A minibinder for a cellulose binding domain

The target is a protein from the Pseudonocardiaceae that contains a cellulose binding domain, and the sequence here may be only part of it.

Target sequence: MANLNSRGLCAGMISTATGRAVAPTGGSDPGNPPPSGGSCTATYRTSQQWGDRFNGEVTIRAGSAAITSWTATVRLTSPQRVSTTWSGTPSWDSSGIVMTMRPNGNGNLGPGASTTFGFTVMANGQWATPAVSCATP

The starting binder, 78 residues long: GNLRKVIIFINPKYDEARRVVRLIRRLLRRHGIRAIIEELDDYIIMLYVPSRRSRRRLLRLLRRMARENGLRVTVKAQ

Computed backbone of the complex, before any changes:
């Protein structure tokens, strides 16, 4: 895949971000590139909404190379809170509005393959679409 | 995880969660299906079964149950 392509999708409540496996920082890669770890993208949709709640579904898709793991970030907008998750293992920042999701048996993806995880948001009057991103280790 | 999973999303605009749970329990009993039921939320149910064959069978039966009872649930392999 050529770099710089956006993988946004337009339908309903959609939030998309592209993640890549990267060297851990630094402005340049001066030596051998690391072994290809592959990249991933995260695409969000609201799959169901009722009362003060909505279900988010995040599709994680591997790029042109296989990946063996992924980490997704889901950023909410206060006072939203996640009440339930599935198909991933959550952890939270101190604010309770940034969720890091790691695989739960669904971390190995062949090239172009995808998996999903999901969660329920208690909106508490805030209906902003969660922002999502994906990274590989 | 070696257990196979089916997730059911209940839309409370159309269906009562308690009725859907009762229908699921009846289906499991009628067909002699051994499944662990976990109610993740009022409107989200996870079913655990021991094999891919059992999951495939359960998916078919749950989808038929939904049609026969006019339920607007979403049933997915997980």
């Amino acid at each position: 895949m050529a770099n710089l392509n956006s993988r946004g999708l337009c339908a309903g409540m959609i939030s998309t971000a592209t993640g890549r496996a990267v060297a851990p920082t630094g402005g340049s890669d001066p030596g051998n590139p690391p072994p290809s770890g592959g990249s991933c993208t995260a695409t969000y949709r609201t799959s169901q909404q009722w009362g003060d709640r909505f279900n988010g579904e995040v599709t994680i898709r591997a790029g042109s190379a296989a990946i063996t793991s992924w980490t997704a970030t889901v950023r909410l907008t206060s006072p939203q809170r996640v009440s339930t998750t599935w198909s991933g293992t959550p952890s939270w920042d101190s604010s309770g509005i940034v969720m890091t999701m790691r695989p739960n048996g669904n971390g190995n993806l062949g090239p172009g393959a995808s998996t999903t995880f999901g969660f329920t948001v208690m909106a508490n009057g805030q209906w902003a679409t969660p922002a999502v991103s994906c990274a590989t280790p | 995880g070696n257990l196979r999973k089916v997730i059911i999303f209940i839309n409370p605009k159309y269906d009562e969660a308690r009725r859907v749970v009762r229908l699921i329990r009846r289906l499991l009993r009628r067909h002699g299906i051994r499944a662990i039921i976990e109610e993740l939320d009022d409107y989200i149910i996870m079913l655990y079964v021991p094999s891919r064959r059992s999951r495939r069978r359960l998916l078919r039966l749950l989808r038929r149950m939904a049609r026969e009872n006019g339920l607007r649930v979403t049933v997915k392999a997980q």

The site lies almost entirely on the target's beta strands. It offers the aromatic rings of W50 and W86, the charges of R45, R53 and E57, and polar side chains including S47, Q48, N55, T84, T116 and T120, with S87 in an adjoining loop.

At the start, the binder's I7, F9 and I44 rest against target W86, while its P12 and Y43 lie against W50. Binder D41 forms a salt bridge with R53 and a hydrogen bond to T84, and binder K76 pairs with E57 close to the like charge of R45. The binder also makes hydrogen bonds from I10 to Q48 and from Q78 to S87.

Every structure and every effect of a sequence change that we will see is computed, not measured. Each trial mutates the best binder so far, which we will call the parent sequence, and is judged against it.

1. We begin with I7Y, in the binder's first strand, where the isoleucine sits against target W86. The predicted verdict is that the mutation destabilizes binding. The tyrosine still touches W86, but elsewhere binder Q78 loses its hydrogen bond to target S87. The larger ring may nudge the neighboring structure out of place while adding little of its own. We keep the isoleucine.

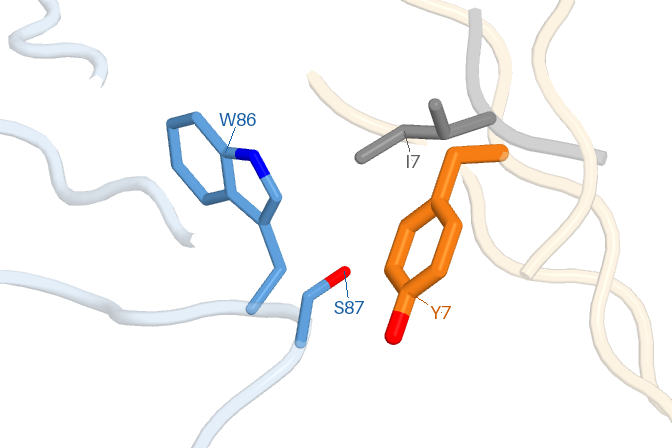
The I7Y mutation beside target W86 and S87, with the old side chain in gray, the new one in orange and target residues in blue. Here and below, any dashes link polar atoms that lie close in one sampled model; the text goes by what most predictions agree on, which may be fewer bonds.

2. Next is P12E, in a binder loop, where the proline leans on target W50. Against the parent sequence, it likely ties on binding. The glutamate finds no lasting partner, and the binder shifts its position on the target. The proline's contact therefore seems dispensable at this stage, or the shift makes up for it. A tie leaves the parent sequence in place.

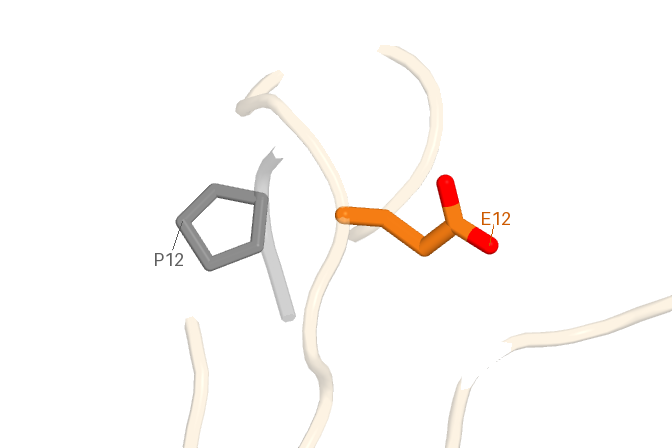
The P12E mutation, with the old binder laid onto the new pose and no target residue near enough to draw.

3. I10S changes a residue in the binder's first strand that makes a backbone hydrogen bond to target Q48. It leaves the binder's predicted hold on the target looser, and the variant cannot be placed with confidence. Serine has the same backbone groups, so the loss probably traces to the side chain. Branched, hydrophobic isoleucine favors a strand and may keep this segment in shape. I10 stays.

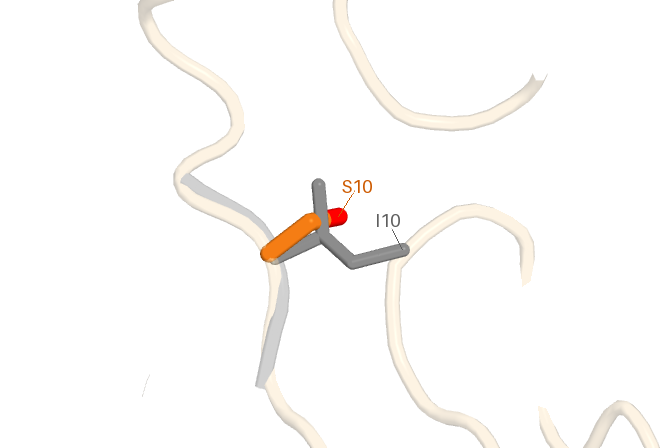
The I10S mutation, with the variant laid onto the earlier design's pose and no target residue near enough to draw.

4. Now a pair, Y14P+I44N. Binder Y14, in the first helix, has no regular contact with the target, while I44, in the third strand, lies against target W86. Together they are predicted to strengthen binding. P14 remains out of contact, but N44 keeps touching W86 and adds hydrogen bonds to target N55 and T120. Binder L40 and M46 also settle onto W86, and Y43 onto target R53, although P12 leaves W50. An amide plausibly suits this spot because it can lie against a ring while satisfying the polar groups beside it. Neither mutation is tested alone, so the credit belongs to the pair, which enters the parent sequence.

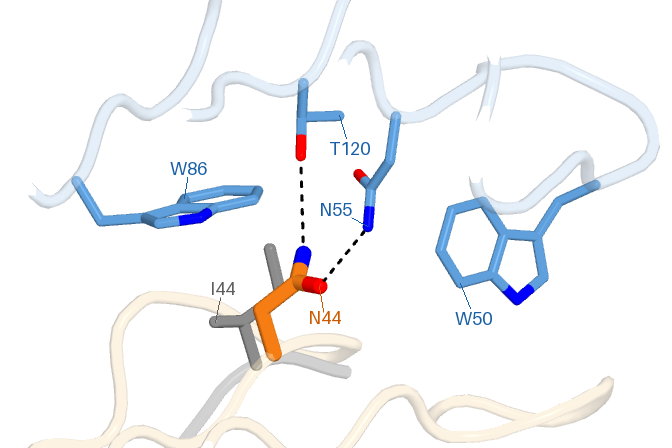
The I44N mutation among target W50, N55, W86 and T120.

5. T74Y is in the binder's fourth strand, where the threonine hydrogen bonds to target Q48. The computed verdict is stabilizing for binding. The tyrosine hydrogen bonds to target R45 instead and rests against S47. It probably helps by carrying a hydroxyl farther out, on a ring that supplies contact surface along the way. Y74 is carried forward.

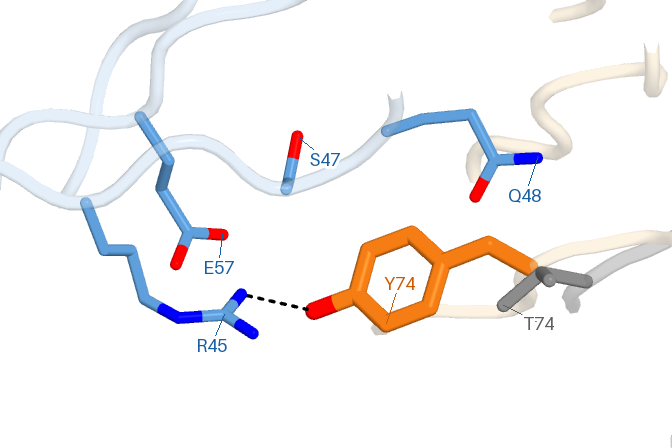
The T74Y mutation with target R45, S47, Q48 and E57.

6. D41F+N44W puts aromatic rings at two polar positions. Binder D41, in the second strand, hydrogen bonds to target T84, and N44 bonds to N55 and T120 while touching W86. The pair likely loses to the parent sequence on binding, and by a wide margin. No reliable bound arrangement emerges. Bulky rings would be hard pressed to reproduce those hydrogen bonds and may crowd the interface, though we cannot divide the blame between them. Both are dropped.

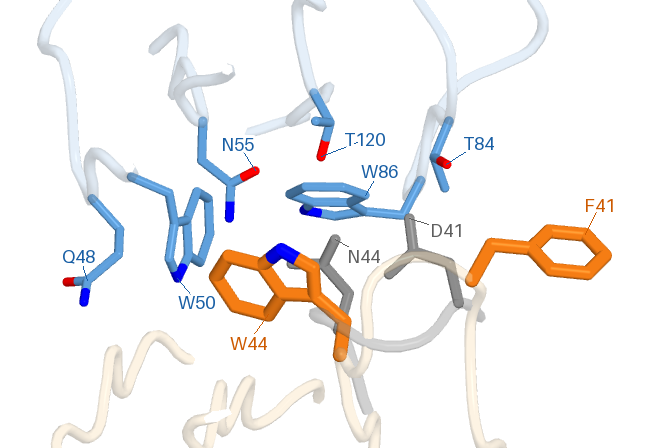
The N44W and D41F mutations, with the variant laid onto the earlier design's pose, near target N55, T84, W86 and T120.

7. In L40S+Q78K, the leucine of the binder's second strand lies on target W86, and the glutamine at the binder's C terminus now hydrogen bonds to target T116. The modelled grip comes out much looser, and the binder's placement is uncertain. Serine offers little hydrophobic surface to a tryptophan, and lysine replaces a neutral amide with a charge that can only donate hydrogen bonds. Either could be responsible, and neither is kept.

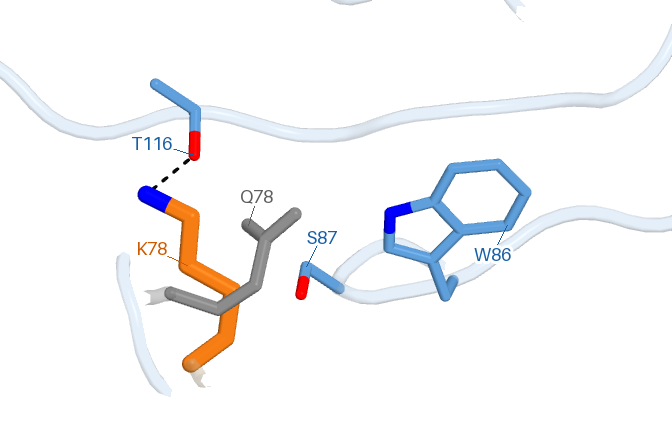
The Q78K mutation with target W86, S87 and T116.

8. D41N turns the binder's aspartate, hydrogen bonded to target T84, into its neutral amide. This is predicted to weaken binding greatly. Yet the asparagine retains that bond and nestles against T84, while binder K76 loses contact with target E57. These contacts hardly explain so large a drop. The negative charge itself may matter, given that D41 paired with target R53 in the starting design, and that reading would also fit the phenylalanine variant. The aspartate remains.

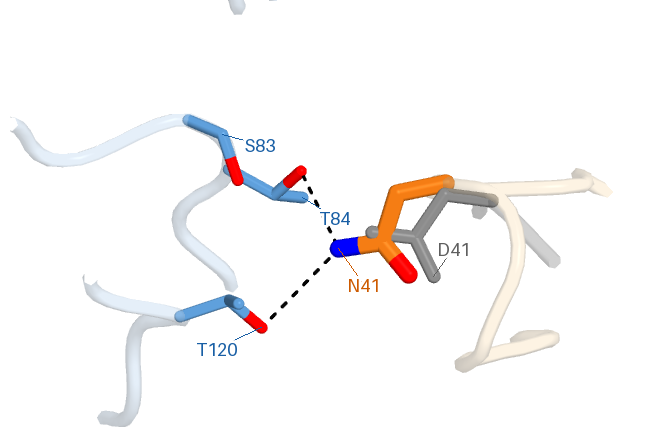
The D41N mutation beside target S83, T84 and T120.

9. L3M+K5S alters the binder's N-terminal end. L3, in a loop, holds no contact with the target, and K5, in the first strand, only grazes target S87 and N104. The predicted verdict is neutral for binding. Neither new residue engages the target consistently, although the binder moves somewhat. These positions appear to contribute little, and the parent sequence is unchanged.

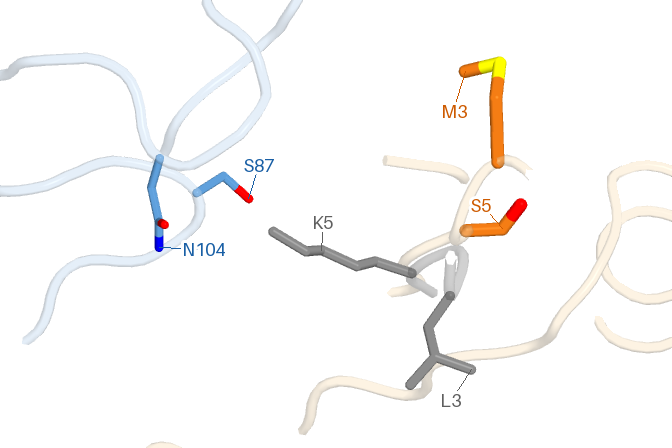
The K5S and L3M mutations, with target S87 and N104.

10. Y74W revisits the binder's fourth strand, where the tyrosine bonds to target R45 and touches S47. Compared with the parent sequence, it likely loses on binding. The binder shifts, and the tryptophan lies against target Q48 without the bond to R45. Ring size alone is evidently not enough. Threonine also lacks that bond, so tyrosine's combination of reach and a hydroxyl may be its advantage. We keep Y74.

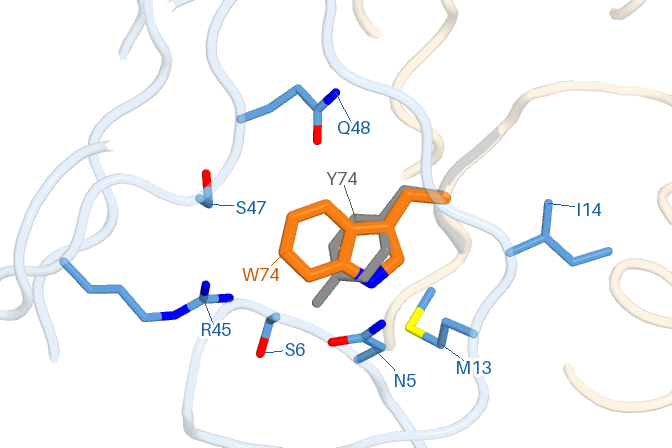
The Y74W mutation, with the old binder laid onto the new pose, near target residues including R45, S47 and Q48.

11. F9M replaces a ring in the binder's first strand that touches target Q48, W50, N55 and W86. It leaves the predicted hold looser. Methionine reaches Q48 and W86 but gives up W50 and N55. In this arrangement of the binder, a slim, flexible chain probably fills the space less well, with nothing gained elsewhere to compensate. The mutation is discarded.

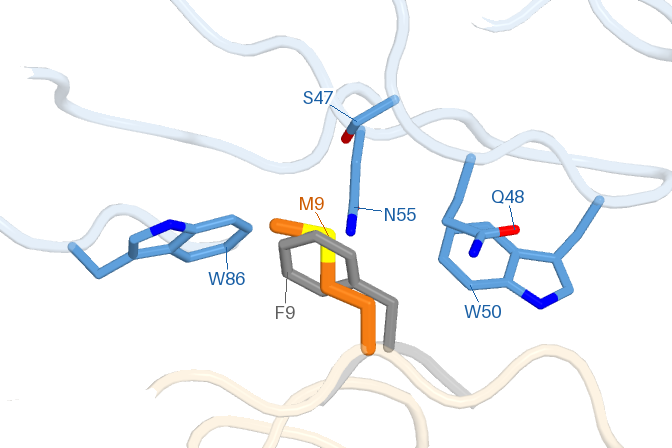
The F9M mutation among target S47, Q48, W50, N55 and W86.

12. E16D shortens an acidic side chain in the binder's first helix, one with no persistent target contact. It is predicted to strengthen binding. The aspartate makes no such contact either. The binder shifts, with its Y43 coming off target R53 and its K76 no longer packed against E57. The contacts do not explain the gain, which may arise indirectly through the binder's own structure. D16 joins the parent sequence.

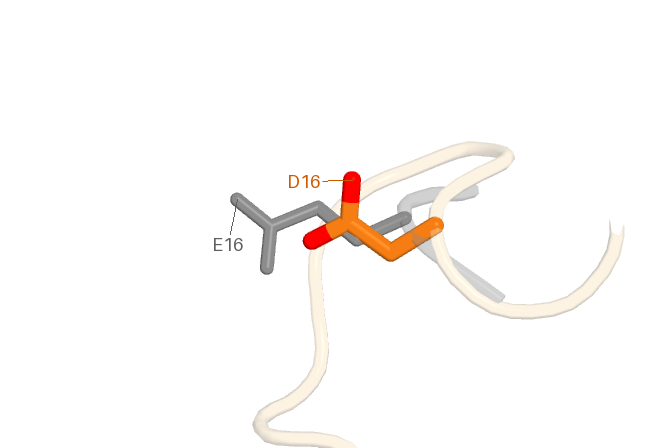
The E16D mutation, with no target residue near enough to draw.

13. L40M exchanges one hydrophobic side chain for another where the binder's second strand meets target W86. The computed verdict is strongly destabilizing for binding, and no dependable pose is found. Serine here also fared badly, though in company with another mutation. Hydrophobicity alone seems insufficient, and leucine's branched shape may be what fits the tryptophan. L40 is retained.

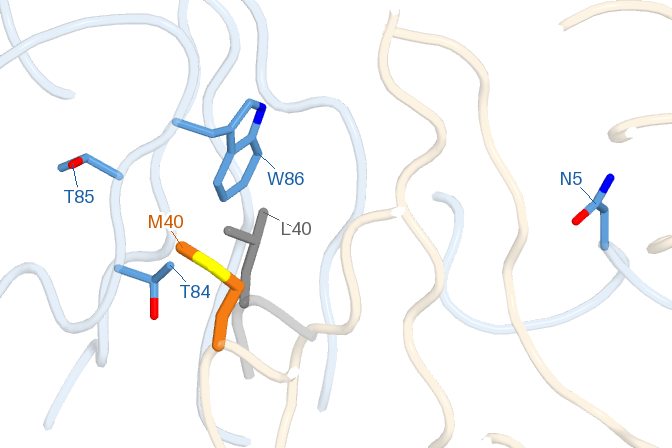
The L40M mutation near target N5, T84, T85 and W86.

14. F9H+Y74R changes two of the binder's aromatics. F9 now rests on target Q48 and W50, while Y74 bonds to R45 and touches Q48. The pair likely loses heavily on binding against the parent sequence. In a shifted pose, H9 touches Q48 and W86 and hydrogen bonds to N55, but leaves W50. R74 touches Q48 and bonds to the backbone of target S47, yet brings its positive charge close to target R45. That repulsion could outweigh the new bonds, although the histidine may share the blame. Neither goes forward.

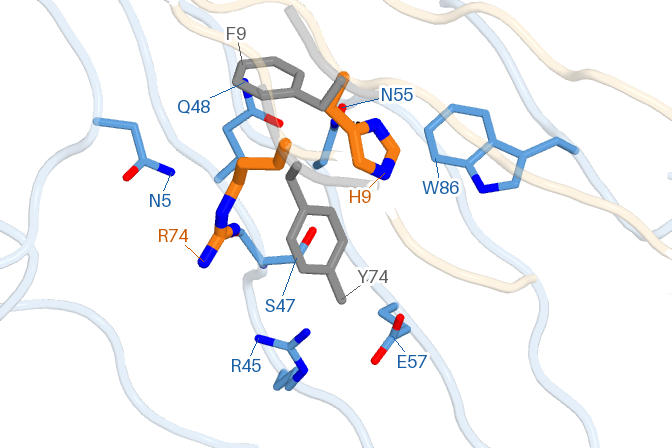
The F9H and Y74R mutations near target R45, S47, Q48, N55, E57 and W86.

15. F9I+N11V introduces two beta-branched residues. Binder F9 lies against target Q48 and W50, and N11, in the following loop, has no stable partner on the target. The modelled hold becomes tighter. Neither new side chain makes a lasting target contact. Instead the binder repositions, so that its I8 takes over from I7 on W86 and its I10 covers Q48 and W50, while K76 loses a salt bridge to target E57. The pair may favor a different seating of the first strand, in which neighbors do the phenylalanine's job. We cannot separate the two effects, and both mutations are adopted.

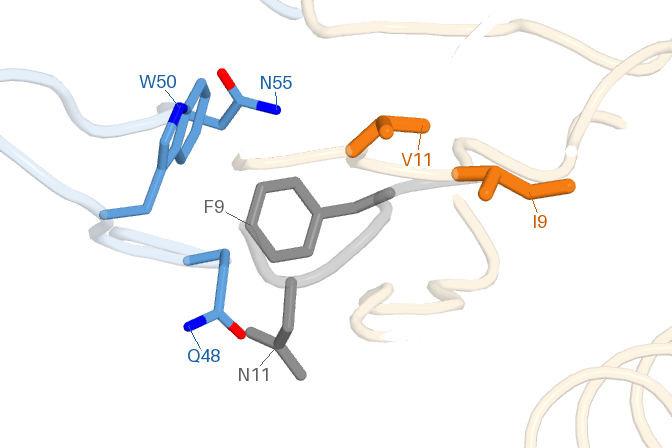
The F9I and N11V mutations with target Q48, W50 and N55.

16. E39K+L59V reverses a charge in the binder's second strand and trims a side chain in its second helix. Neither original residue is in regular contact with the target. The prediction leaves binding about as it is. The replacements make no lasting contact either, which probably explains the indifference, and the parent sequence stands.

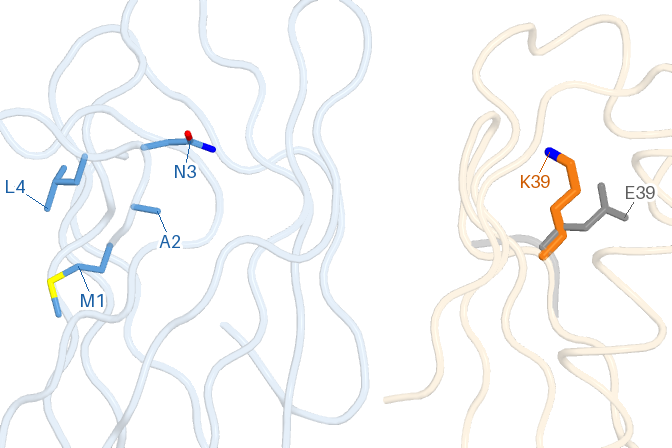
The E39K mutation near target M1, A2, N3 and L4.

The best design overall comes from trial 15 and carries F9I+N11V+Y14P+E16D+I44N+T74Y. Its predicted binding is far better than that of the start, and its interface is modelled with confidence.

Final sequence: GNLRKVIIIIVPKPDDARRVVRLIRRLLRRHGIRAIIEELDDYNIMLYVPSRRSRRRLLRLLRRMARENGLRVYVKAQ

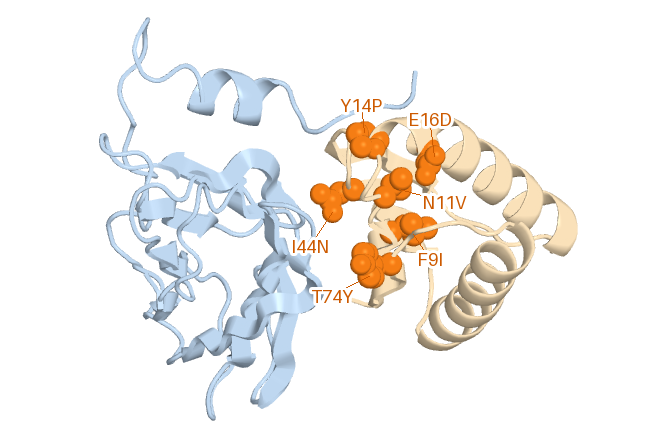
The whole final complex, with the target in pale blue, the binder in pale orange and side chains that differ from the start as orange spheres.

So what does this target want? The predictions favor hydrophobic cover for its tryptophans. Binder I8, L40 and M46 gather on W86, with leucine preferred to methionine at position 40. Binder I10, P12 and Y43 cover W50, and Y43 also hydrogen bonds to target R53. Beside the rings, the predictions favor compact polar side chains: asparagine at binder position 44, bonding to target N55 and T120, and a charged aspartate at 41, bonding to T84.

Along the binder's fourth strand, tyrosine is the preferred residue at 74, although in the final model it lies on target Q48 without its earlier bond to R45. Binder K76 bonds to Q48 and the backbone of S47, and Q78 bonds to W86 and S87 while touching E57 and T116. Isoleucine at binder position 9 with valine at 11, and aspartate at 16, appear to help indirectly.

The predictions argue against neutralizing binder D41, putting bulky rings at 41 and 44 together, or replacing I10 with serine, and they suggest caution with a positive charge near target R45. Even a conservative swap can be costly in these models, so shape and charge deserve as much attention as the presence of a contact.